Interviewer: The target is a HIT domain-containing protein from Mycobacteriales: MSHTCVFCNIISADEPAIRVFETETVLAFLDARPVSRGHTLVVPKRHATNLDGLENHEGAEMFRVGTLIAGALRRCDIAADGVNILVNDGRAAGQTVFHSHLHVVPRHSGDKAKFAAGLLARRAVELEEAGASIRSQL

The starting binder is an antibody Fv: VH: QVQLVQSGAEVKKPGASVKVSCKASGYMFLHYAINWMRQAPGQGLEWMGWILVFSGKTKYADKFQGRVTFTLDTSISTAYMELSRLRSDDTAVYYCARLGLGENALAYWGQGTLVTVSS VL: DVVMTQSPLSLPVTLGQPASISCRSSQSLDDSRTGTYLHWYLQKPGQSPQLLIYKVSNRASGVPDRFSGSGSGTDFTLKISRVEAEDVGVYYCMQKSVSPPTFGQGTKLEIK

In silico complex, binder last:
Amino acid sequence: MSHTCVFCNIISADEPAIRVFETETVLAFLDARPVSRGHTLVVPKRHATNLDGLENHEGAEMFRVGTLIAGALRRCDIAADGVNILVNDGRAAGQTVFHSHLHVVPRHSGDKAKFAAGLLARRAVELEEAGASIRSQL
Amino acid sequence: QVQLVQSGAEVKKPGASVKVSCKASGYMFLHYAINWMRQAPGQGLEWMGWILVFSGKTKYADKFQGRVTFTLDTSISTAYMELSRLRSDDTAVYYCARLGLGENALAYWGQGTLVTVSS
Amino acid sequence: DVVMTQSPLSLPVTLGQPASISCRSSQSLDDSRTGTYLHWYLQKPGQSPQLLIYKVSNRASGVPDRFSGSGSGTDFTLKISRVEAEDVGVYYCMQKSVSPPTFGQGTKLEIK
């Protein structure tokens, strides 16, 4: 059933997304407005608004999958030199979709200016190709 | 160029089964669900369900639950719809279609497969 | 299921004249966070449906600007500012705001 949460709609396949990994508990898919190519979201399949709403096993699985995605980002053609893993929890921290989610953002040496520009532009580039590259390393 | 190419027309007797294929090209098959619709002669469109290629998960419209099965052969980028225990009122053109990522609407359709069920 | 009701069901139009097709849903399709998933399709004779308008008012790629969509809530309209011969076919509205997705019964546009 479609409803107000876009991540729930992605999970139920009512909204398309470039999926890269899935378990019984979590789904990983590309951010449609990435900071950098390969920016991935890891979400619990159960709707939990904030970190307080997550069960311990959900948070653990989200982070475990986040580390798998981080490894793939280093090995695939994105060739990340580093990775940020973060959660924006609450409106004050910049949360805009109230379905808890982990960001996995690839970084490259010397990328500070490009990364800052990406934070502002949030432009999707070659999502299908990025997703295929990440998936090939999982 | 996204393309969905379906198998040819079929004539079946009541009680039989039919399996329609939908071969995808021009995009990464893994990333999108394949939706199935049908259209009886002179009638409107009816959604039958989807199969999510990524996981193989299916959703069937209640009307078809128990008679329809969606399957995949990812090695040849092909989806299948099998409808069993056919009745004369299953005579229709069957379509596969894929959502557009930005549109969240059925933007890409196969050419349709006429299935005729008659005694 | 959400019932989509189109009017008129048959629409004869003189070439070069405007046309308007109404689509009404049995419940509101508005969604403040995801948008309204009300779409319009054209099925030309002997062809599969093609997407014309998505999310109420957005033209799909390659669709001429003489096609426009509008509406909110339960009432939606497709307009053709100047009908051409290639516009002949059956027009369907479709919603996917509420599962399962449902189509209107169609409006057959003909040149008279």
């Amino acid at each position: 059933m479609s409803h107000t949460c876009v991540f729930c709609n992605i999970i139920s396949a009512d909204e398309p997304a470039i999926r890269v990994f899935e378990t019984e508990t979590v789904l990983a898919f590309l951010d449609a407005r990435p900071v950098s190519r390969g920016h991935t979201l890891v979400v619990p399949k159960r709707h939990a608004t904030n970190l307080d709403g997550l069960e311990n096993h959900e948070g653990a699985e989200m982070f475990r999958v986040g580390t798998l995605i981080a490894g793939a980002l280093r090995r695939c053609d994105i060739a990340a030199d580093g990775v940020n893993i973060l959660v924006n929890d609450g409106r004050a921290a910049g949360q805009t979709v109230f379905h808890s989610h982990l960001h996995v953002v690839p970084r490259h040496s010397g990328d500070k200016a490009k990364f800052a520009a990406g934070l502002l532009a949030r432009r999707a580039v070659e999502l299908e190709e990025a997703g295929a590259s990440i998936r090939s390393q999982l | 160029q996204v393309q969905l190419v379906q198998s040819g027309a079929e004539v079946k007797k009541p009680g039989a089964s039919v399996k329609v294929s939908c071969k995808a090209s021009g995009y990464m098959f893994l990333h999108y669900a394949i939706n199935w619709m049908r259209q009886a002669p002179g009638q409107g469109l009816e959604w039958m369900g989807w199969i999510l290629v990524f996981s193989g998960k299916t959703k069937y419209a209640d009307k078809f639950q128990g008679r329809v099965t969606f399957t995949l052969d990812t090695s040849i980028s092909t989806a299948y719809m099998e409808l069993s225990r056919l009745r004369s009122d299953d005579t229709a053109v069957y379509y596969c279609a894929r959502l557009g990522l930005g549109e969240n609407a059925l933007a890409y359709w196969g050419q349709g497969t006429l299935v005729t069920v008659s005694s | 299921d959400v019932v989509m009701t189109q009017s008129p069901l048959s629409l004869p139009v003189t070439l070069g004249q405007p046309a308007s097709i109404s689509c009404r849903s049995s419940q509101s399709l508005d969604d403040s966070r995801t948008g309204t998933y009300l779409h319009w399709y054209l099925q030309k004779p002997g062809q599969s449906p093609q997407l014309l308008i998505y999310k109420v008012s957005n033209r799909a790629s390659g669709v001429p600007d003489r096609f426009s969509g509008s509406g909110s809530g339960t009432d939606f309209t497709l307009k053709i500012s100047r009908v051409e011969a290639e516009d002949v076919g059956v027009y369907y509205c479709m919603q996917k705001s509420v599962s399962p997705p449902t189509f209107g019964q169609g409006t057959k546009l003909e040149i008279k």

Where does it sit?

Designer: The structures and binding effects are predictions and may be mistaken. Numbering is sequential along each chain; binder residues carry VH or VL, and the rest are the target's. CDR-H1 lies against the helix bearing Glu128 and Arg135, CDR-H2 and CDR-H3 cover the loop from Ala13 to Arg19, and CDR-L1 meets Thr4 and Val6.

Interviewer: What does VH Phe54Tyr do?

Designer: It ranks far worse than the start, which remains the incumbent. This CDR-H2 phenylalanine rests against Arg19 and Arg135. There may be no room for an added hydroxyl, but the variant cannot be placed reliably, so that is an inference.

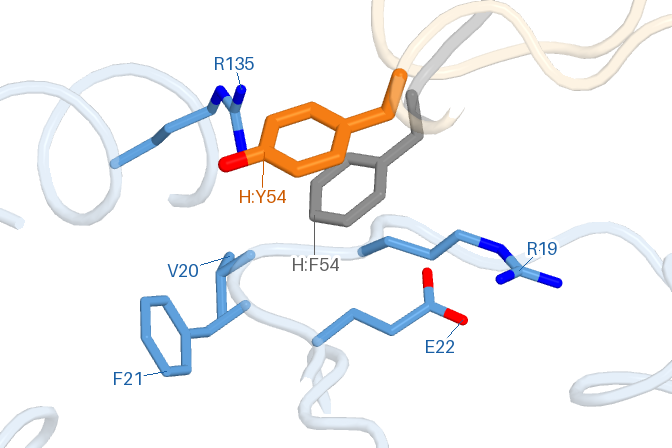
VH Phe54Tyr laid onto the earlier pose, with the old side chain gray, the new one orange and target residues, including Arg19 and Arg135, blue. Each close-up shows one of several predicted models, with close polar atoms joined by dashes; the text counts only contacts that most of the models share.

Interviewer: And VH His31Tyr, in CDR-H1?

Designer: It is predicted to bind more weakly. The histidine touches Ile18 and Glu128 and hydrogen-bonds to the latter's backbone. Tyrosine's contacts are uncertain, but its longer ring probably cannot reproduce that bond.

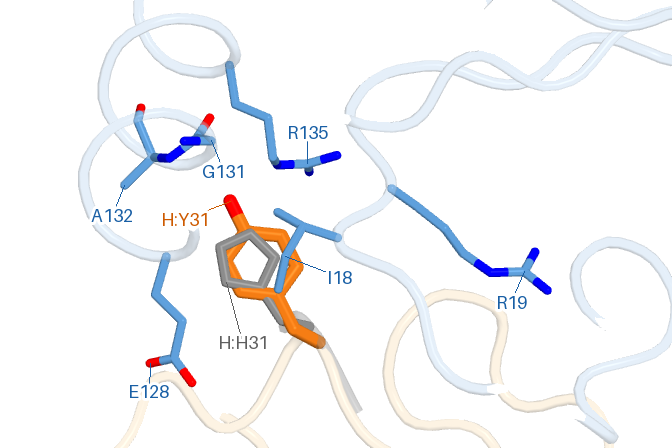
VH His31Tyr near target Ile18 and Glu128.

Interviewer: How about VL Thr34Phe, in CDR-L1?

Designer: The predicted effect is strongly negative. The small threonine fits against Val6, whereas phenylalanine yields no dependable model of the complex. I suspect the ring crowds the target's N-terminal segment.

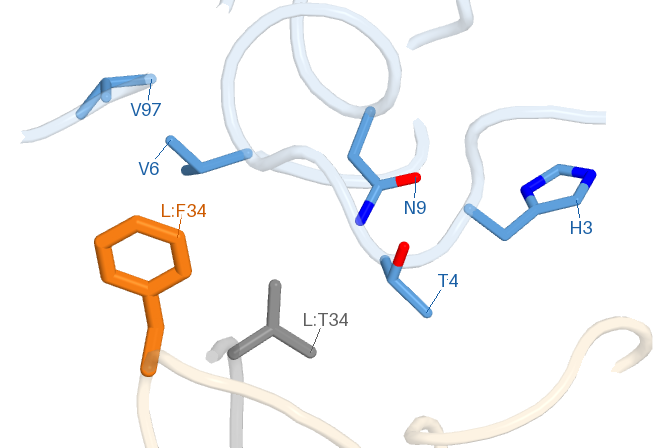
VL Thr34Phe near target Thr4, Val6 and Val97.

Interviewer: What if VH Met28Thr, VH Leu101Phe and VL Arg33Tyr come together?

Designer: That variant comes out far behind in the prediction. In the incumbent, the methionine lies along Glu128, Glu129 and Ala132, the leucine covers Pro16 and Ile18, and the arginine hydrogen-bonds to the backbone of Thr96. The new arrangement is unclear. Threonine may be too short or phenylalanine too bulky, but no single mutation can be blamed.

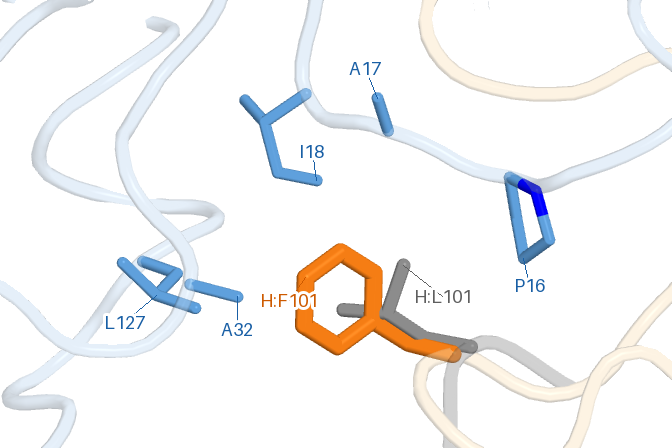
VH Leu101Phe near target Pro16, Ala17 and Ile18.

Interviewer: And VH His31Thr with VH Leu101Tyr and VL Tyr37Lys?

Designer: It ranks worse, with no trustworthy placement. It replaces two hydrogen-bonding side chains, the histidine at Glu128 and the tyrosine at Glu15, along with the leucine over Pro16. Lysine could in principle pair with Glu15, but any such benefit fails to carry this combination.

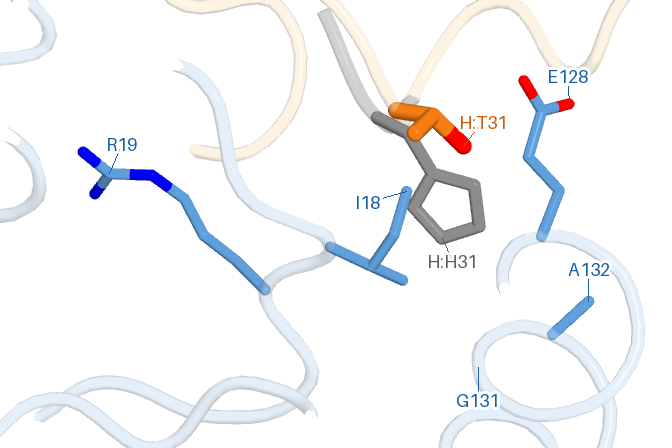
VH His31Thr laid onto the earlier pose, near target Ile18 and Glu128.

Interviewer: What about VH Met28Phe, VH Tyr32Arg and VH Leu101Val?

Designer: Predicted binding is much weaker. The original tyrosine and the methionine's backbone both hydrogen-bond to Glu128. Arginine might miss that geometry despite its complementary charge, and valine might fall short of Pro16 and Ile18. With three mutations and an unsettled structure, the cause stays open.

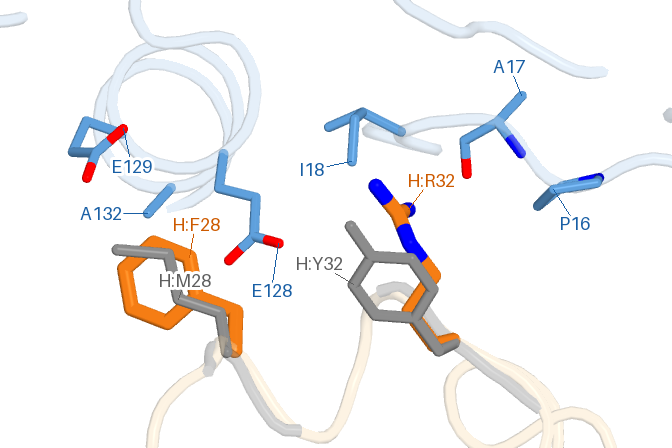
VH Tyr32Arg and VH Met28Phe laid onto the earlier pose, near target Glu128, Glu129 and Ala132.

Interviewer: How does VL Asp31Gly fare?

Designer: It ranks far better and becomes the incumbent. The aspartate sits against Thr4, while glycine makes no lasting contact; elsewhere, VL Ser97 gains a backbone hydrogen bond to Ser2. Perhaps removing a poorly accommodated negative charge lets the target's N-terminus settle against VL.

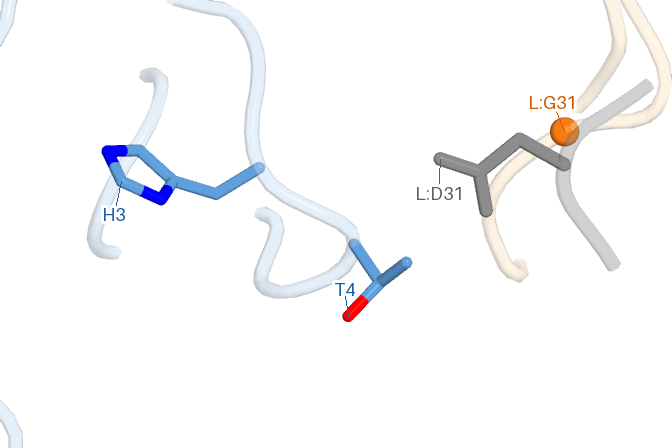
VL Asp31Gly near target His3 and Thr4.

Interviewer: On that background, what about VH His31Tyr, VH Asn104Gly and VL Arg33Asp?

Designer: The predicted effect is strongly negative, and the new contacts are unresolved. The asparagine hydrogen-bonds to Glu15 and the backbone of Asp14, and glycine has no side chain to offer. The arginine only grazes Thr4 and Phe98. Since VH His31Tyr already ranks worse alone, several losses may add up.

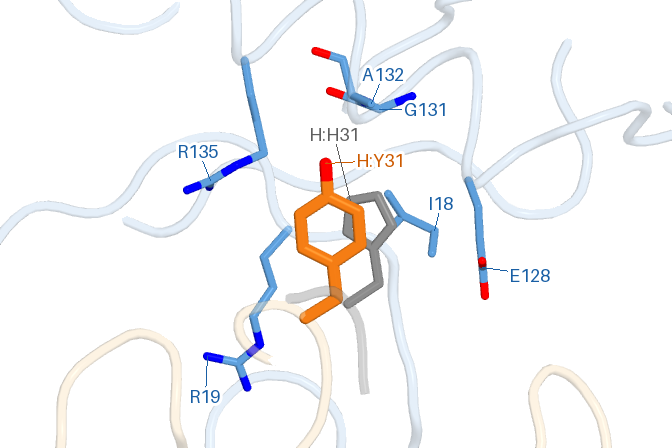
VH His31Tyr near target Ile18, Glu128 and Gly131.

Interviewer: And VH Leu30Ile, in CDR-H1?

Designer: It is predicted to bind more tightly and is carried forward. Both isomers lean on Arg135, so the contacts don't explain the gain. Branching nearer the backbone may suit the loop's shape.

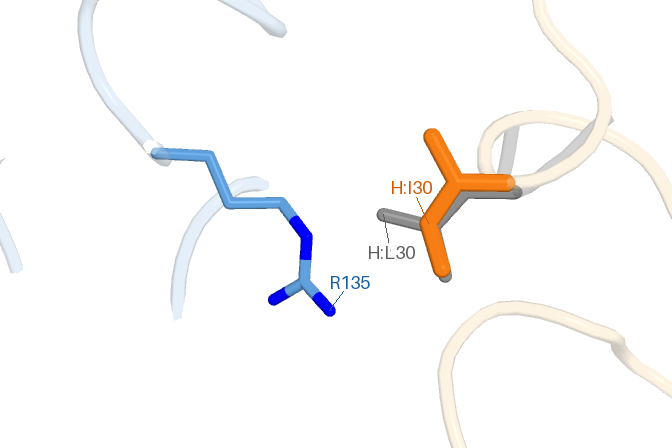
VH Leu30Ile beside target Arg135.

Interviewer: What happens with VH Leu106Phe, VL Gly31Asn and VL Arg33Tyr?

Designer: This variant comes out ahead in the prediction, and all three mutations enter the incumbent. Where arginine only brushes Thr4, tyrosine lies against Cys5 and Val97, nonpolar partners suited to a ring. VL Tyr37 also gains packing against Glu15. The asparagine skims His3 and Thr4, and neither residue at VH 106 holds a target contact. This comparison cannot divide the credit.

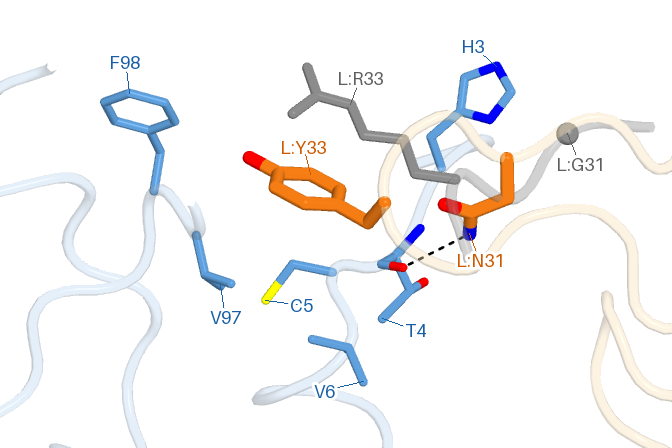
VL Arg33Tyr and VL Gly31Asn near target His3, Thr4, Cys5 and Val97.

Interviewer: What does the reversal VL Tyr33Arg do?

Designer: It ranks about the same, so tyrosine stays. Arginine trades the Cys5 and Val97 contacts for Thr4, and VL Tyr37 loses its packing against Glu15. The ring at VL 33 therefore seems unnecessary for the previous gain.

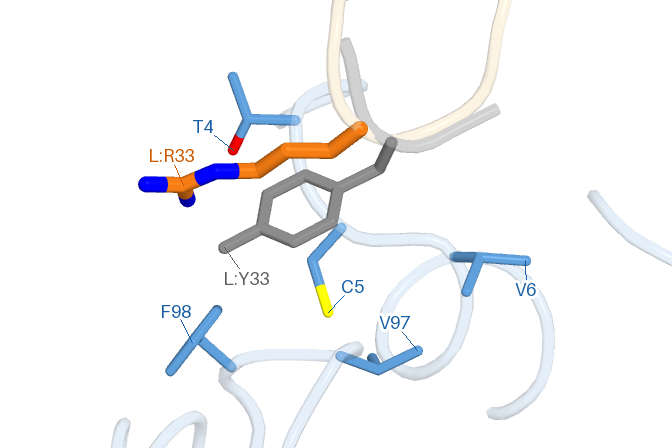
VL Tyr33Arg near target Thr4, Cys5 and Val97.

Interviewer: And VL Asn31Gly?

Designer: The predicted effect is neutral, and asparagine is kept. Its faint contacts with His3 and Thr4 vanish, as does the packing of VL Tyr37 against Glu15, while VL Tyr33 picks up Val6. Asparagine is about the size of aspartate yet does as well as glycine, which suggests that charge was the starting residue's drawback.

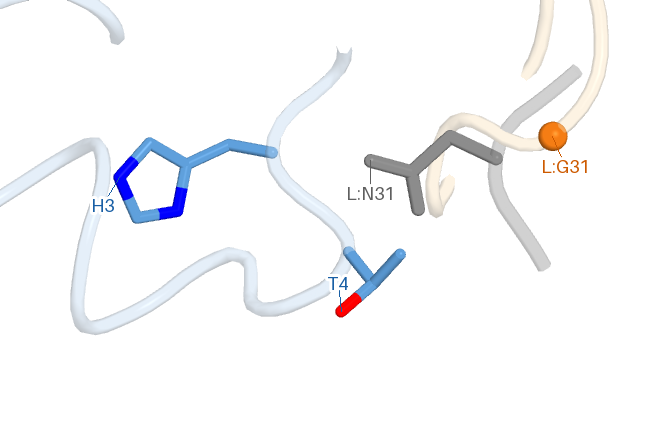
VL Asn31Gly near target His3 and Thr4.

Interviewer: How about VH Tyr32His?

Designer: It comes out level in the prediction, leaving the incumbent in place. Either ring touches and hydrogen-bonds to Glu128. VH His31 shifts its bond from that residue's backbone to its side chain and reaches Ala132, while VH Met28 loses its Glu128 bond and Glu129 contact. These changes may cancel.

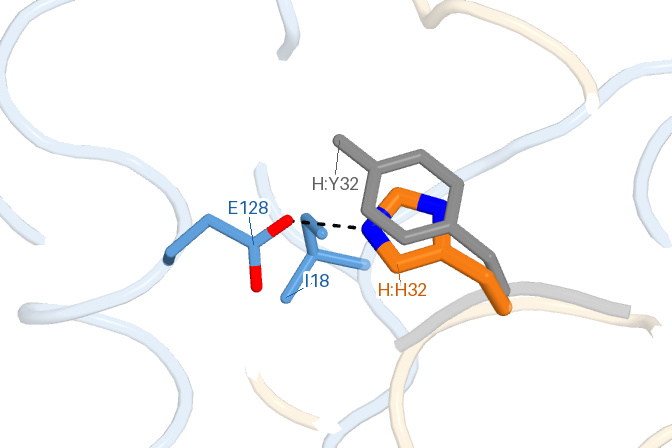
VH Tyr32His near target Ile18 and Glu128.

Interviewer: And VH Met28Lys, VH Gly100Leu and VL Thr34Met?

Designer: That ranks far worse, with no credible placement. Lysine puts a charge where methionine lies along the helix, leucine adds bulk where glycine just reaches Pro16, and the new methionine is longer than the threonine beside Val6. Crowding is plausible, though the effects cannot be separated.

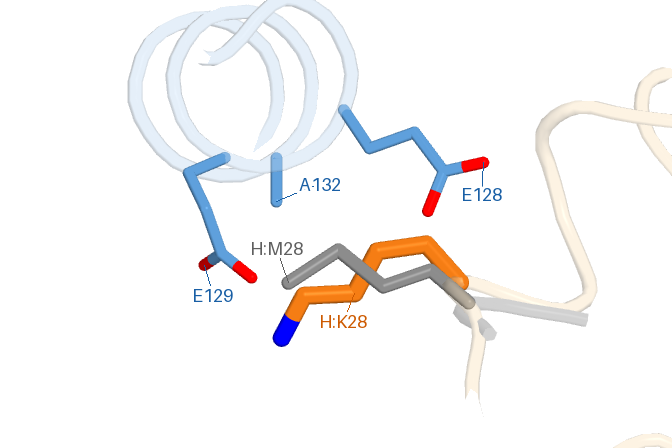
VH Met28Lys near target Glu128, Glu129 and Ala132.

Interviewer: Which design is best overall?

Designer: The one with VH Leu30Ile, VH Leu106Phe, VL Asp31Asn and VL Arg33Tyr, which ranks far better than the start and has a confidently modelled interface: VH: QVQLVQSGAEVKKPGASVKVSCKASGYMFIHYAINWMRQAPGQGLEWMGWILVFSGKTKYADKFQGRVTFTLDTSISTAYMELSRLRSDDTAVYYCARLGLGENAFAYWGQGTLVTVSS VL: DVVMTQSPLSLPVTLGQPASISCRSSQSLDNSYTGTYLHWYLQKPGQSPQLLIYKVSNRASGVPDRFSGSGSGTDFTLKISRVEAEDVGVYYCMQKSVSPPTFGQGTKLEIK

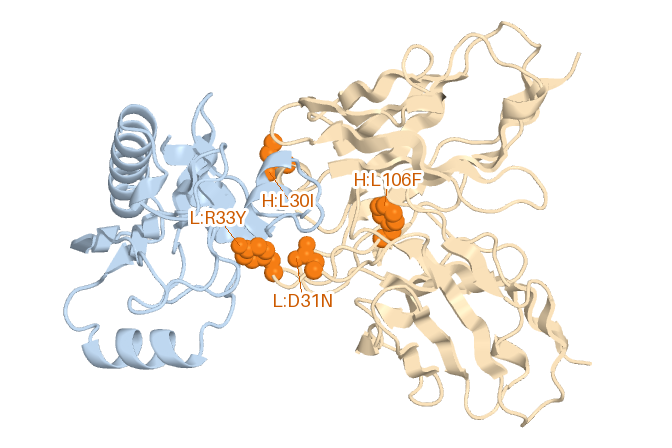
The final complex, with the target pale blue, the binder pale orange and side chains that differ from the start as orange spheres.

Interviewer: So what does this target want?

Designer: Along the helix, the predictions favor isoleucine at VH 30, histidine at VH 31, a hydrogen-bonding ring at VH 32, and phenylalanine at VH 54 against Arg19 and Arg135. The best design also keeps VH Met28 on the helix, VH Leu101 over Pro16 and Ile18, and VH Asn104 and VL Tyr37 as hydrogen-bond partners for Glu15, though these are varied only in combinations.

Near the target's N-terminus, they favor uncharged glycine or asparagine at VL 31 and a small threonine at VL 34, while VL 33 accepts tyrosine or arginine. They argue against aspartate at VL 31, bulk at VL 34, and tyrosine at VH 31 or VH 54.